How can a small helical protein cover exposed hydrophobic side chains while accommodating the charged and polar groups around them? That is the problem posed by this site on cystatin from Caenorhabditis japonica.

The target sequence: MHLYSTLLILLVTLATSYAQDEIERSTREIIKEHMQAYIEASSTFDTMVLRKLNRQYDNSPFALRAVNLHKIKLSKVGYVGIAIAATMLFQYKDNKPEVYVLHIEKAVDSPSRWTITKFFPVEEDRGFFY

The starting minibinder, of 93 residues: SGEEFENAFKELIGLMKEAQKKAGVGNDPKMLKEGIKMVMKIVEMLANGAAASKVMDAFRDLHNKYPAYRKIPPADLVNVALKMAAALKKMQQ

All structures and binding effects here are computed, not measured, and may be mistaken. Replacements are always in the binder, and the residues they touch are the target's.

What happens with serine 53 to tyrosine, lysine 54 to glutamate, methionine 56 to phenylalanine and histidine 63 to threonine? Ser53 touches Tyr57 and hydrogen-bonds to Asp58, Lys54 lies near Arg51, Met56 contacts Phe45, Leu64 and Val67, and His63 meets Phe45. The candidate ranks far worse than the start, which remains the working design. It has no reliable pose, perhaps because two new rings crowd helix 3's binding face.

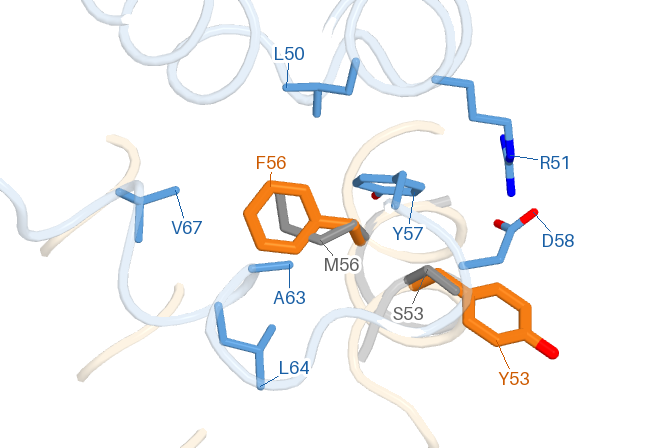
Methionine 56 to phenylalanine and serine 53 to tyrosine, with old side chains gray, new ones orange and target residues, including Tyr57 and Leu64, blue. Throughout, dashed lines are the polar contacts of just the one model drawn; a bond that most other predictions lack is treated as absent in the text.

What about proline 74 to glycine, in helix 5, where the ring rests against Ser43 and Phe45? This is predicted to boost binding and joins the working design. Glycine only grazes those residues and Val67, while the binder's Met56 gains contact with Ser42. Removing the rigid ring may let neighboring side chains settle.

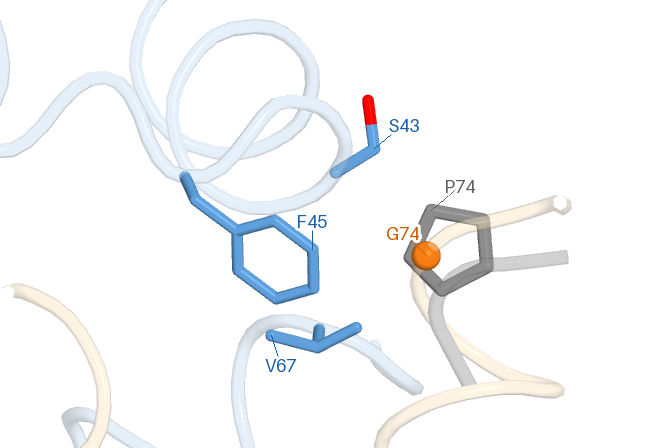
Proline 74 to glycine, beside target Ser43, Phe45 and Val67.

How does arginine 60 to histidine fare with glycine 74 to valine? Arg60 lies against Phe45, Asp46 and Met48, while Gly74 makes only glancing contacts. The candidate scores far below the working design. Histidine keeps only Phe45, valine presses on Ser43 and Phe45, and the binder shifts, its Met56 losing Val67. Renewed bulk at 74 may be responsible, though neither replacement is isolated.

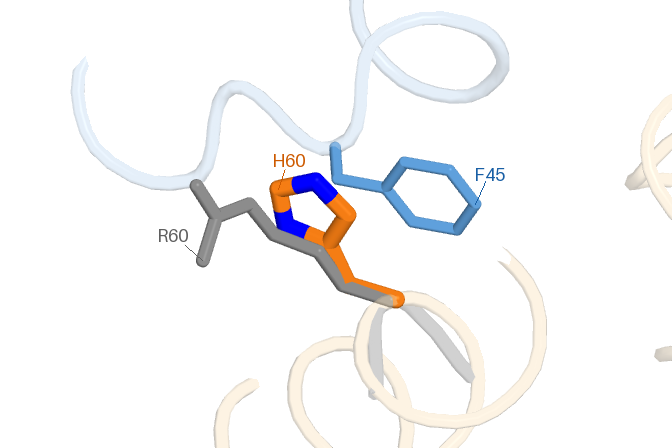
Arginine 60 to histidine near target Phe45, with the old binder laid onto the new pose.

And arginine 60 to asparagine, with leucine 82 to glutamate? Arg60 spans Phe45, Asp46 and Met48, and Leu82 brushes Leu64. The ranking is about unchanged, and neither is kept. Asparagine retains Phe45 and hydrogen-bonds to Thr47, and the binder's His63 bonds to the Thr44 backbone, possibly offsetting the lost packing. Glu82 remains peripheral.

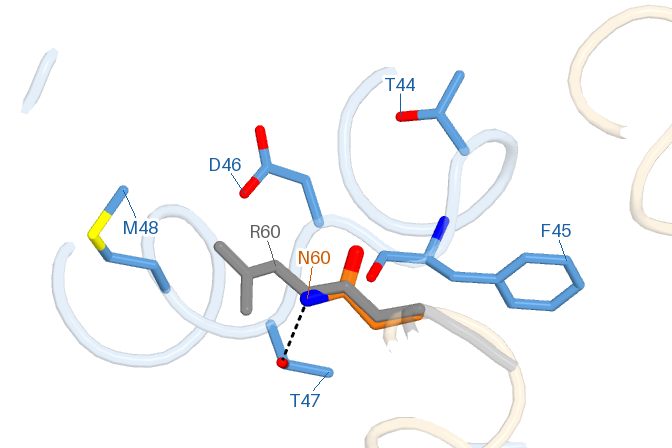
Arginine 60 to asparagine, beside target Thr44, Phe45 and Thr47.

What comes of leucine 46 to lysine in helix 2 and alanine 52 to aspartate in helix 3, where both old residues scarcely reach Leu64? The pair ranks better and is carried forward. Both new side chains lie against Leu64, plausibly covering it with their carbon portions while their charges stay in water. Their separate contributions are unknown.

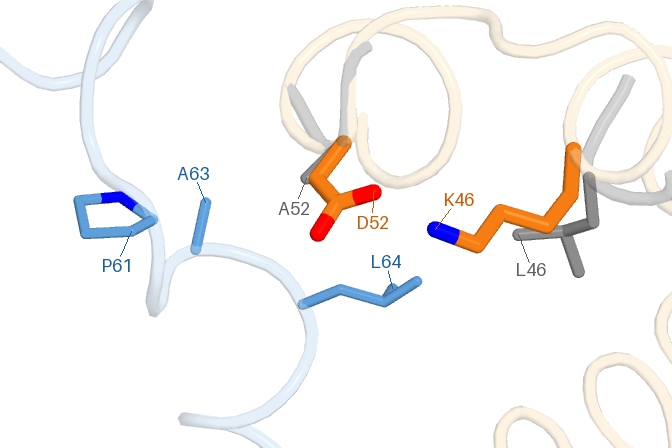
Alanine 52 to aspartate and leucine 46 to lysine, near target Pro61, Ala63 and Leu64.

What does glutamate 34 to aspartate do, at a helix 2 position with no lasting target contact? It scores about level with the working design and is left out. Aspartate keeps the charge and likewise stays clear of the target.

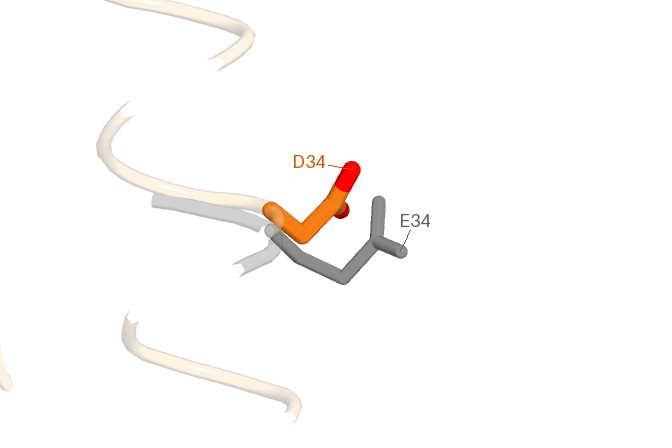
Glutamate 34 to aspartate, with no target residue close enough to draw.

What follows from methionine 56 to glutamate and aspartate 57 to glycine? Met56 sits among Ser42, Phe45, Leu64 and Val67, while Asp57 hydrogen-bonds to Thr47 and forms a salt bridge with Arg51. The pair is predicted to diminish binding sharply, and no dependable pose emerges. Likely costs are a charge in a hydrophobic patch, a lost salt bridge and a helix loosened by glycine.

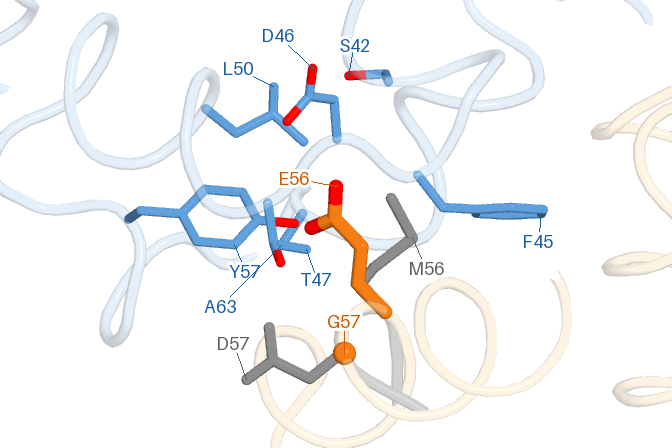
Methionine 56 to glutamate and aspartate 57 to glycine, laid onto the earlier pose near target Phe45 and Thr47.

How about lysine 46 to arginine, methionine 56 to aspartate, aspartate 57 to glutamate and alanine 75 to methionine? Lys46 touches Leu64, Met56 the hydrophobic patch, Asp57 both Thr47 and Arg51, and Ala75 meets Val67. This candidate ranks far worse and cannot be placed with confidence. Charge at 56 is again a suspect, though any of the four could contribute.

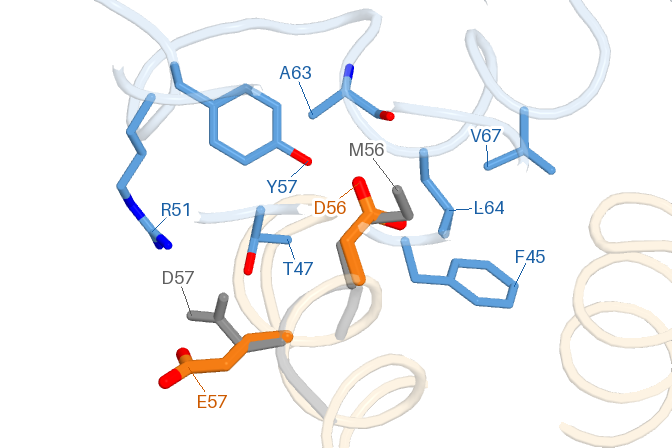
Methionine 56 to aspartate and aspartate 57 to glutamate, laid onto the earlier pose near target Phe45, Arg51 and Leu64.

What results from methionine 31 to leucine, glycine 35 to alanine, asparagine 79 to serine and leucine 88 to tyrosine? Only Asn79 steadily touches the target, hydrogen-bonding to Asn68 and Asp94. The candidate scores above the working design and takes its place. None of the new residues holds a target contact, so the contacts do not explain the gain. A steadier binder fold is one possibility.

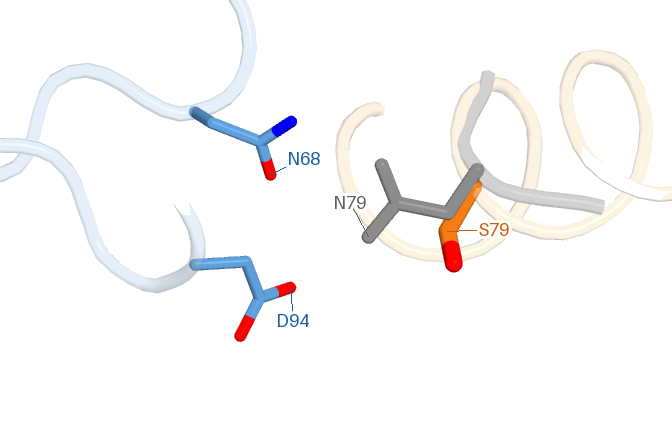
Asparagine 79 to serine, near target Asn68 and Asp94.

Where do serine 53 to aspartate, aspartate 57 to glutamate, arginine 60 to tyrosine and alanine 75 to tyrosine lead? Ser53 bonds to Asp58, Asp57 pairs with Arg51, Arg60 covers Phe45 through Met48, and Ala75 skims Val67 and Asn68. The combination is predicted to diminish binding greatly, and its pose is uncertain. Repulsion between the binder's new Asp53 and the target's Asp58 may contribute.

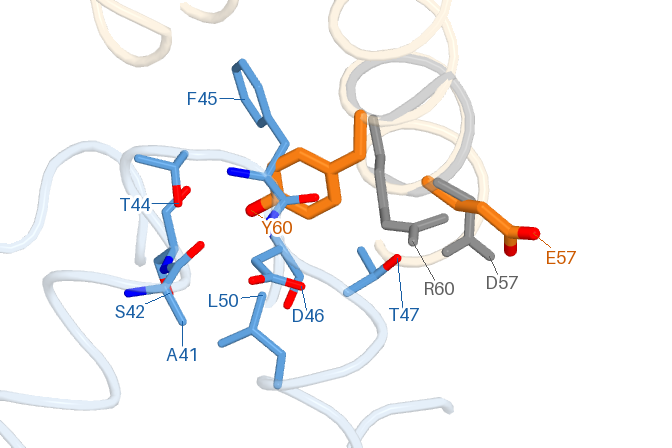
Arginine 60 to tyrosine and aspartate 57 to glutamate, laid onto the earlier pose near target Phe45, Asp46 and Thr47.

What of aspartate 52 to asparagine, histidine 63 to aspartate, alanine 75 to valine and leucine 82 to alanine? Asp52 rests on Leu64 and His63 on Phe45, while the other two touch the target lightly. The result ranks far worse. Asn52 bonds to the backbone of Tyr57, Asp58 and Ser60, and Val75 meets Val67, but the binder shifts and its Val55 loses Leu64. The new bonds apparently cannot offset that shift or the charge of Asp63 against Phe45.

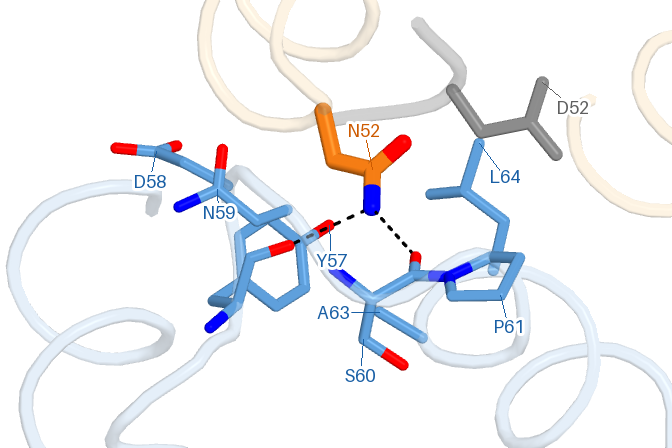
Aspartate 52 to asparagine, beside target Tyr57, Asp58, Ser60 and Leu64.

How do lysine 54 to leucine and aspartate 57 to isoleucine perform? Both old residues lie near Arg51, one sharing its charge and the other pairing with it. The candidate scores far below the working design. Leu54 makes no lasting contact, and Ile57 touches Thr47 without the hydrogen bond or salt bridge. Losing those probably outweighs any relief from repulsion.

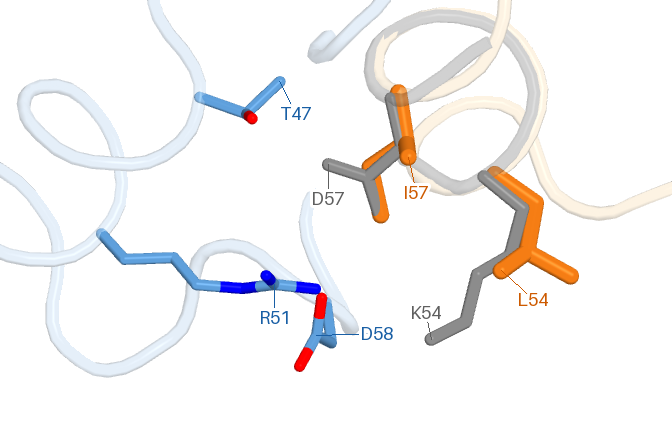
Aspartate 57 to isoleucine and lysine 54 to leucine, near target Thr47, Arg51 and Asp58.

What happens with lysine 46 to glutamate, methionine 56 to tyrosine, leucine 77 to tyrosine and valine 78 to glutamate? Lys46 meets Leu64, Leu77 meets Phe45, and Met56 and Val78 each touch both, plus Val67. This ranks far worse, with no trustworthy pose. Larger rings and added charge probably fit the hydrophobic patch poorly.

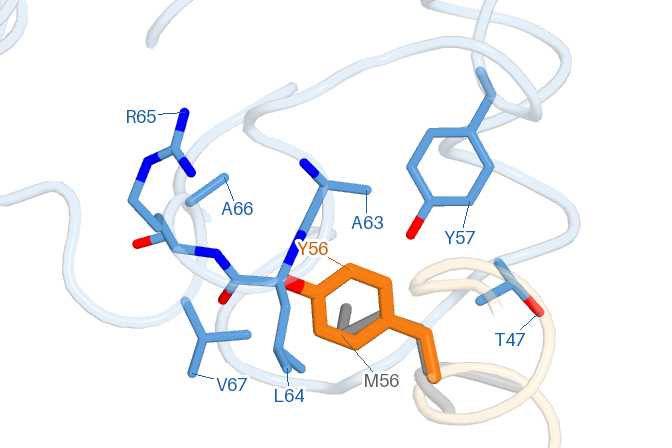
Methionine 56 to tyrosine, laid onto the earlier pose near target Ala63, Leu64 and Val67.

And methionine 56 to leucine with phenylalanine 59 to tyrosine? Both old residues touch Phe45, with Met56 also reaching Ser42, Leu64 and Val67. Together the replacements are predicted to diminish binding substantially. Leucine gains Ala63 but loses Ser42 and Val67, while tyrosine stays on Phe45. Leucine may lack methionine's flexible reach, or the added hydroxyl may be hard to bury.

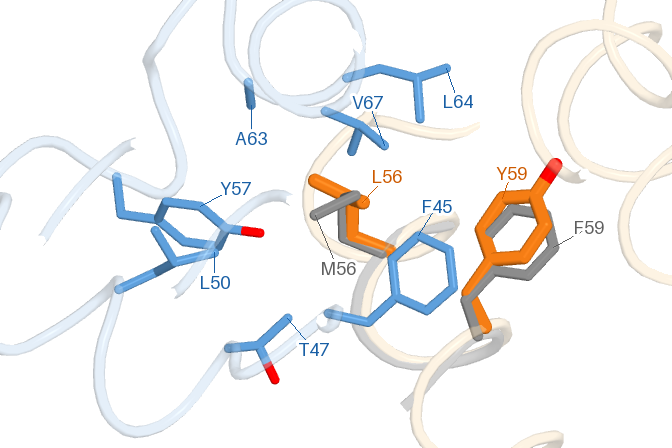
Methionine 56 to leucine and phenylalanine 59 to tyrosine, near target Phe45, Ala63 and Leu64.

What does aspartate 57 to lysine do alongside alanine 75 to glycine? Asp57 engages Thr47 and Arg51, while Ala75 just reaches Val67 and Asn68. The pair scores far below the working design. Lysine only grazes Thr47, although the binder's Gly75 backbone and Ser79 gain hydrogen bonds to Asn68. Reversing the charge beside the target's Arg51 is the likelier cost.

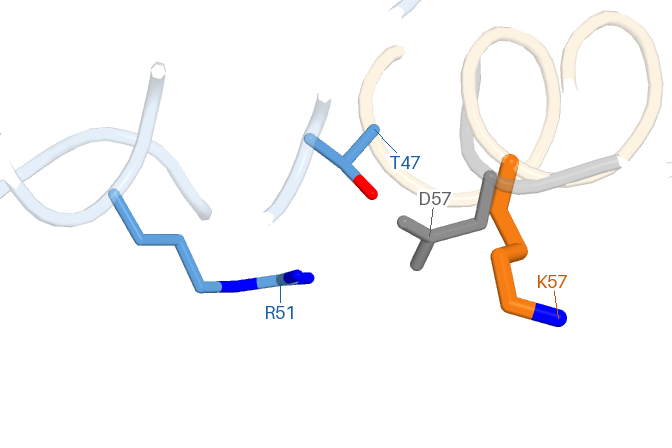
Aspartate 57 to lysine, beside target Thr47 and Arg51.

How does arginine 60 to tyrosine fare alone, where arginine covers Phase45 through Met48? It ranks about the same and is not adopted. The ring keeps Phe45, Asp46 and Met48, suggesting that packing here does not require a positive charge. The earlier candidate containing this tyrosine therefore probably suffers from its other replacements or their combination.

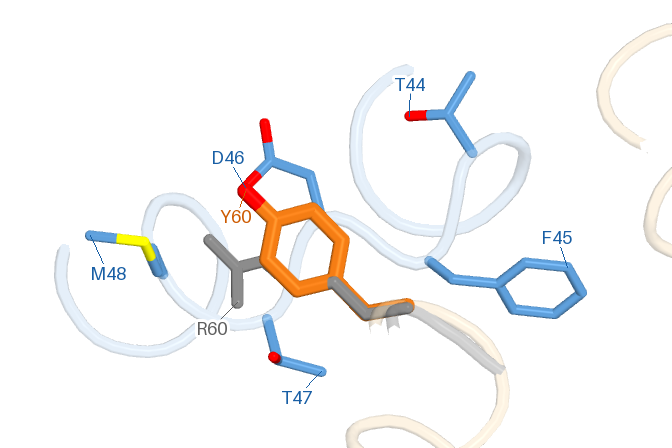
Arginine 60 to tyrosine, beside target Phe45, Asp46 and Met48.

Which design ranks best overall? It combines proline 74 to glycine, leucine 46 to lysine, alanine 52 to aspartate, methionine 31 to leucine, glycine 35 to alanine, asparagine 79 to serine and leucine 88 to tyrosine. It ranks far better than the start, with a confidently predicted interface.

Its sequence: SGEEFENAFKELIGLMKEAQKKAGVGNDPKLLKEAIKMVMKIVEMKANGAADSKVMDAFRDLHNKYPAYRKIPGADLVSVALKMAAAYKKMQQ

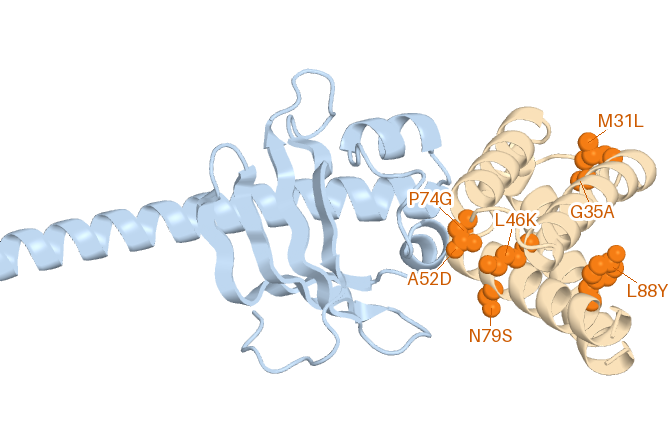
The final complex, with the target pale blue, the binder pale orange and side chains that differ from the start as orange spheres.

What does this target want from a binder? The predictions favor hydrophobic cover for its Phe45, Leu64 and Val67, supplied by the binder's Val55, Met56, Phe59, Leu77 and Val78. They favor flexible methionine at 56 and aspartate at 57, facing the target's Thr47 and Arg51. Every candidate replacing either ranks far worse, though always with other replacements present. Around that center they favor glycine at 74, Lys46 with Asp52 against Leu64, and keeping Ser53 by Asp58 and His63 on Phe45. Binder position 60 is more forgiving, accepting tyrosine or asparagine. The predictions argue against acids or extra bulk in the hydrophobic patch, and against trading established packing or the salt bridge for peripheral hydrogen bonds.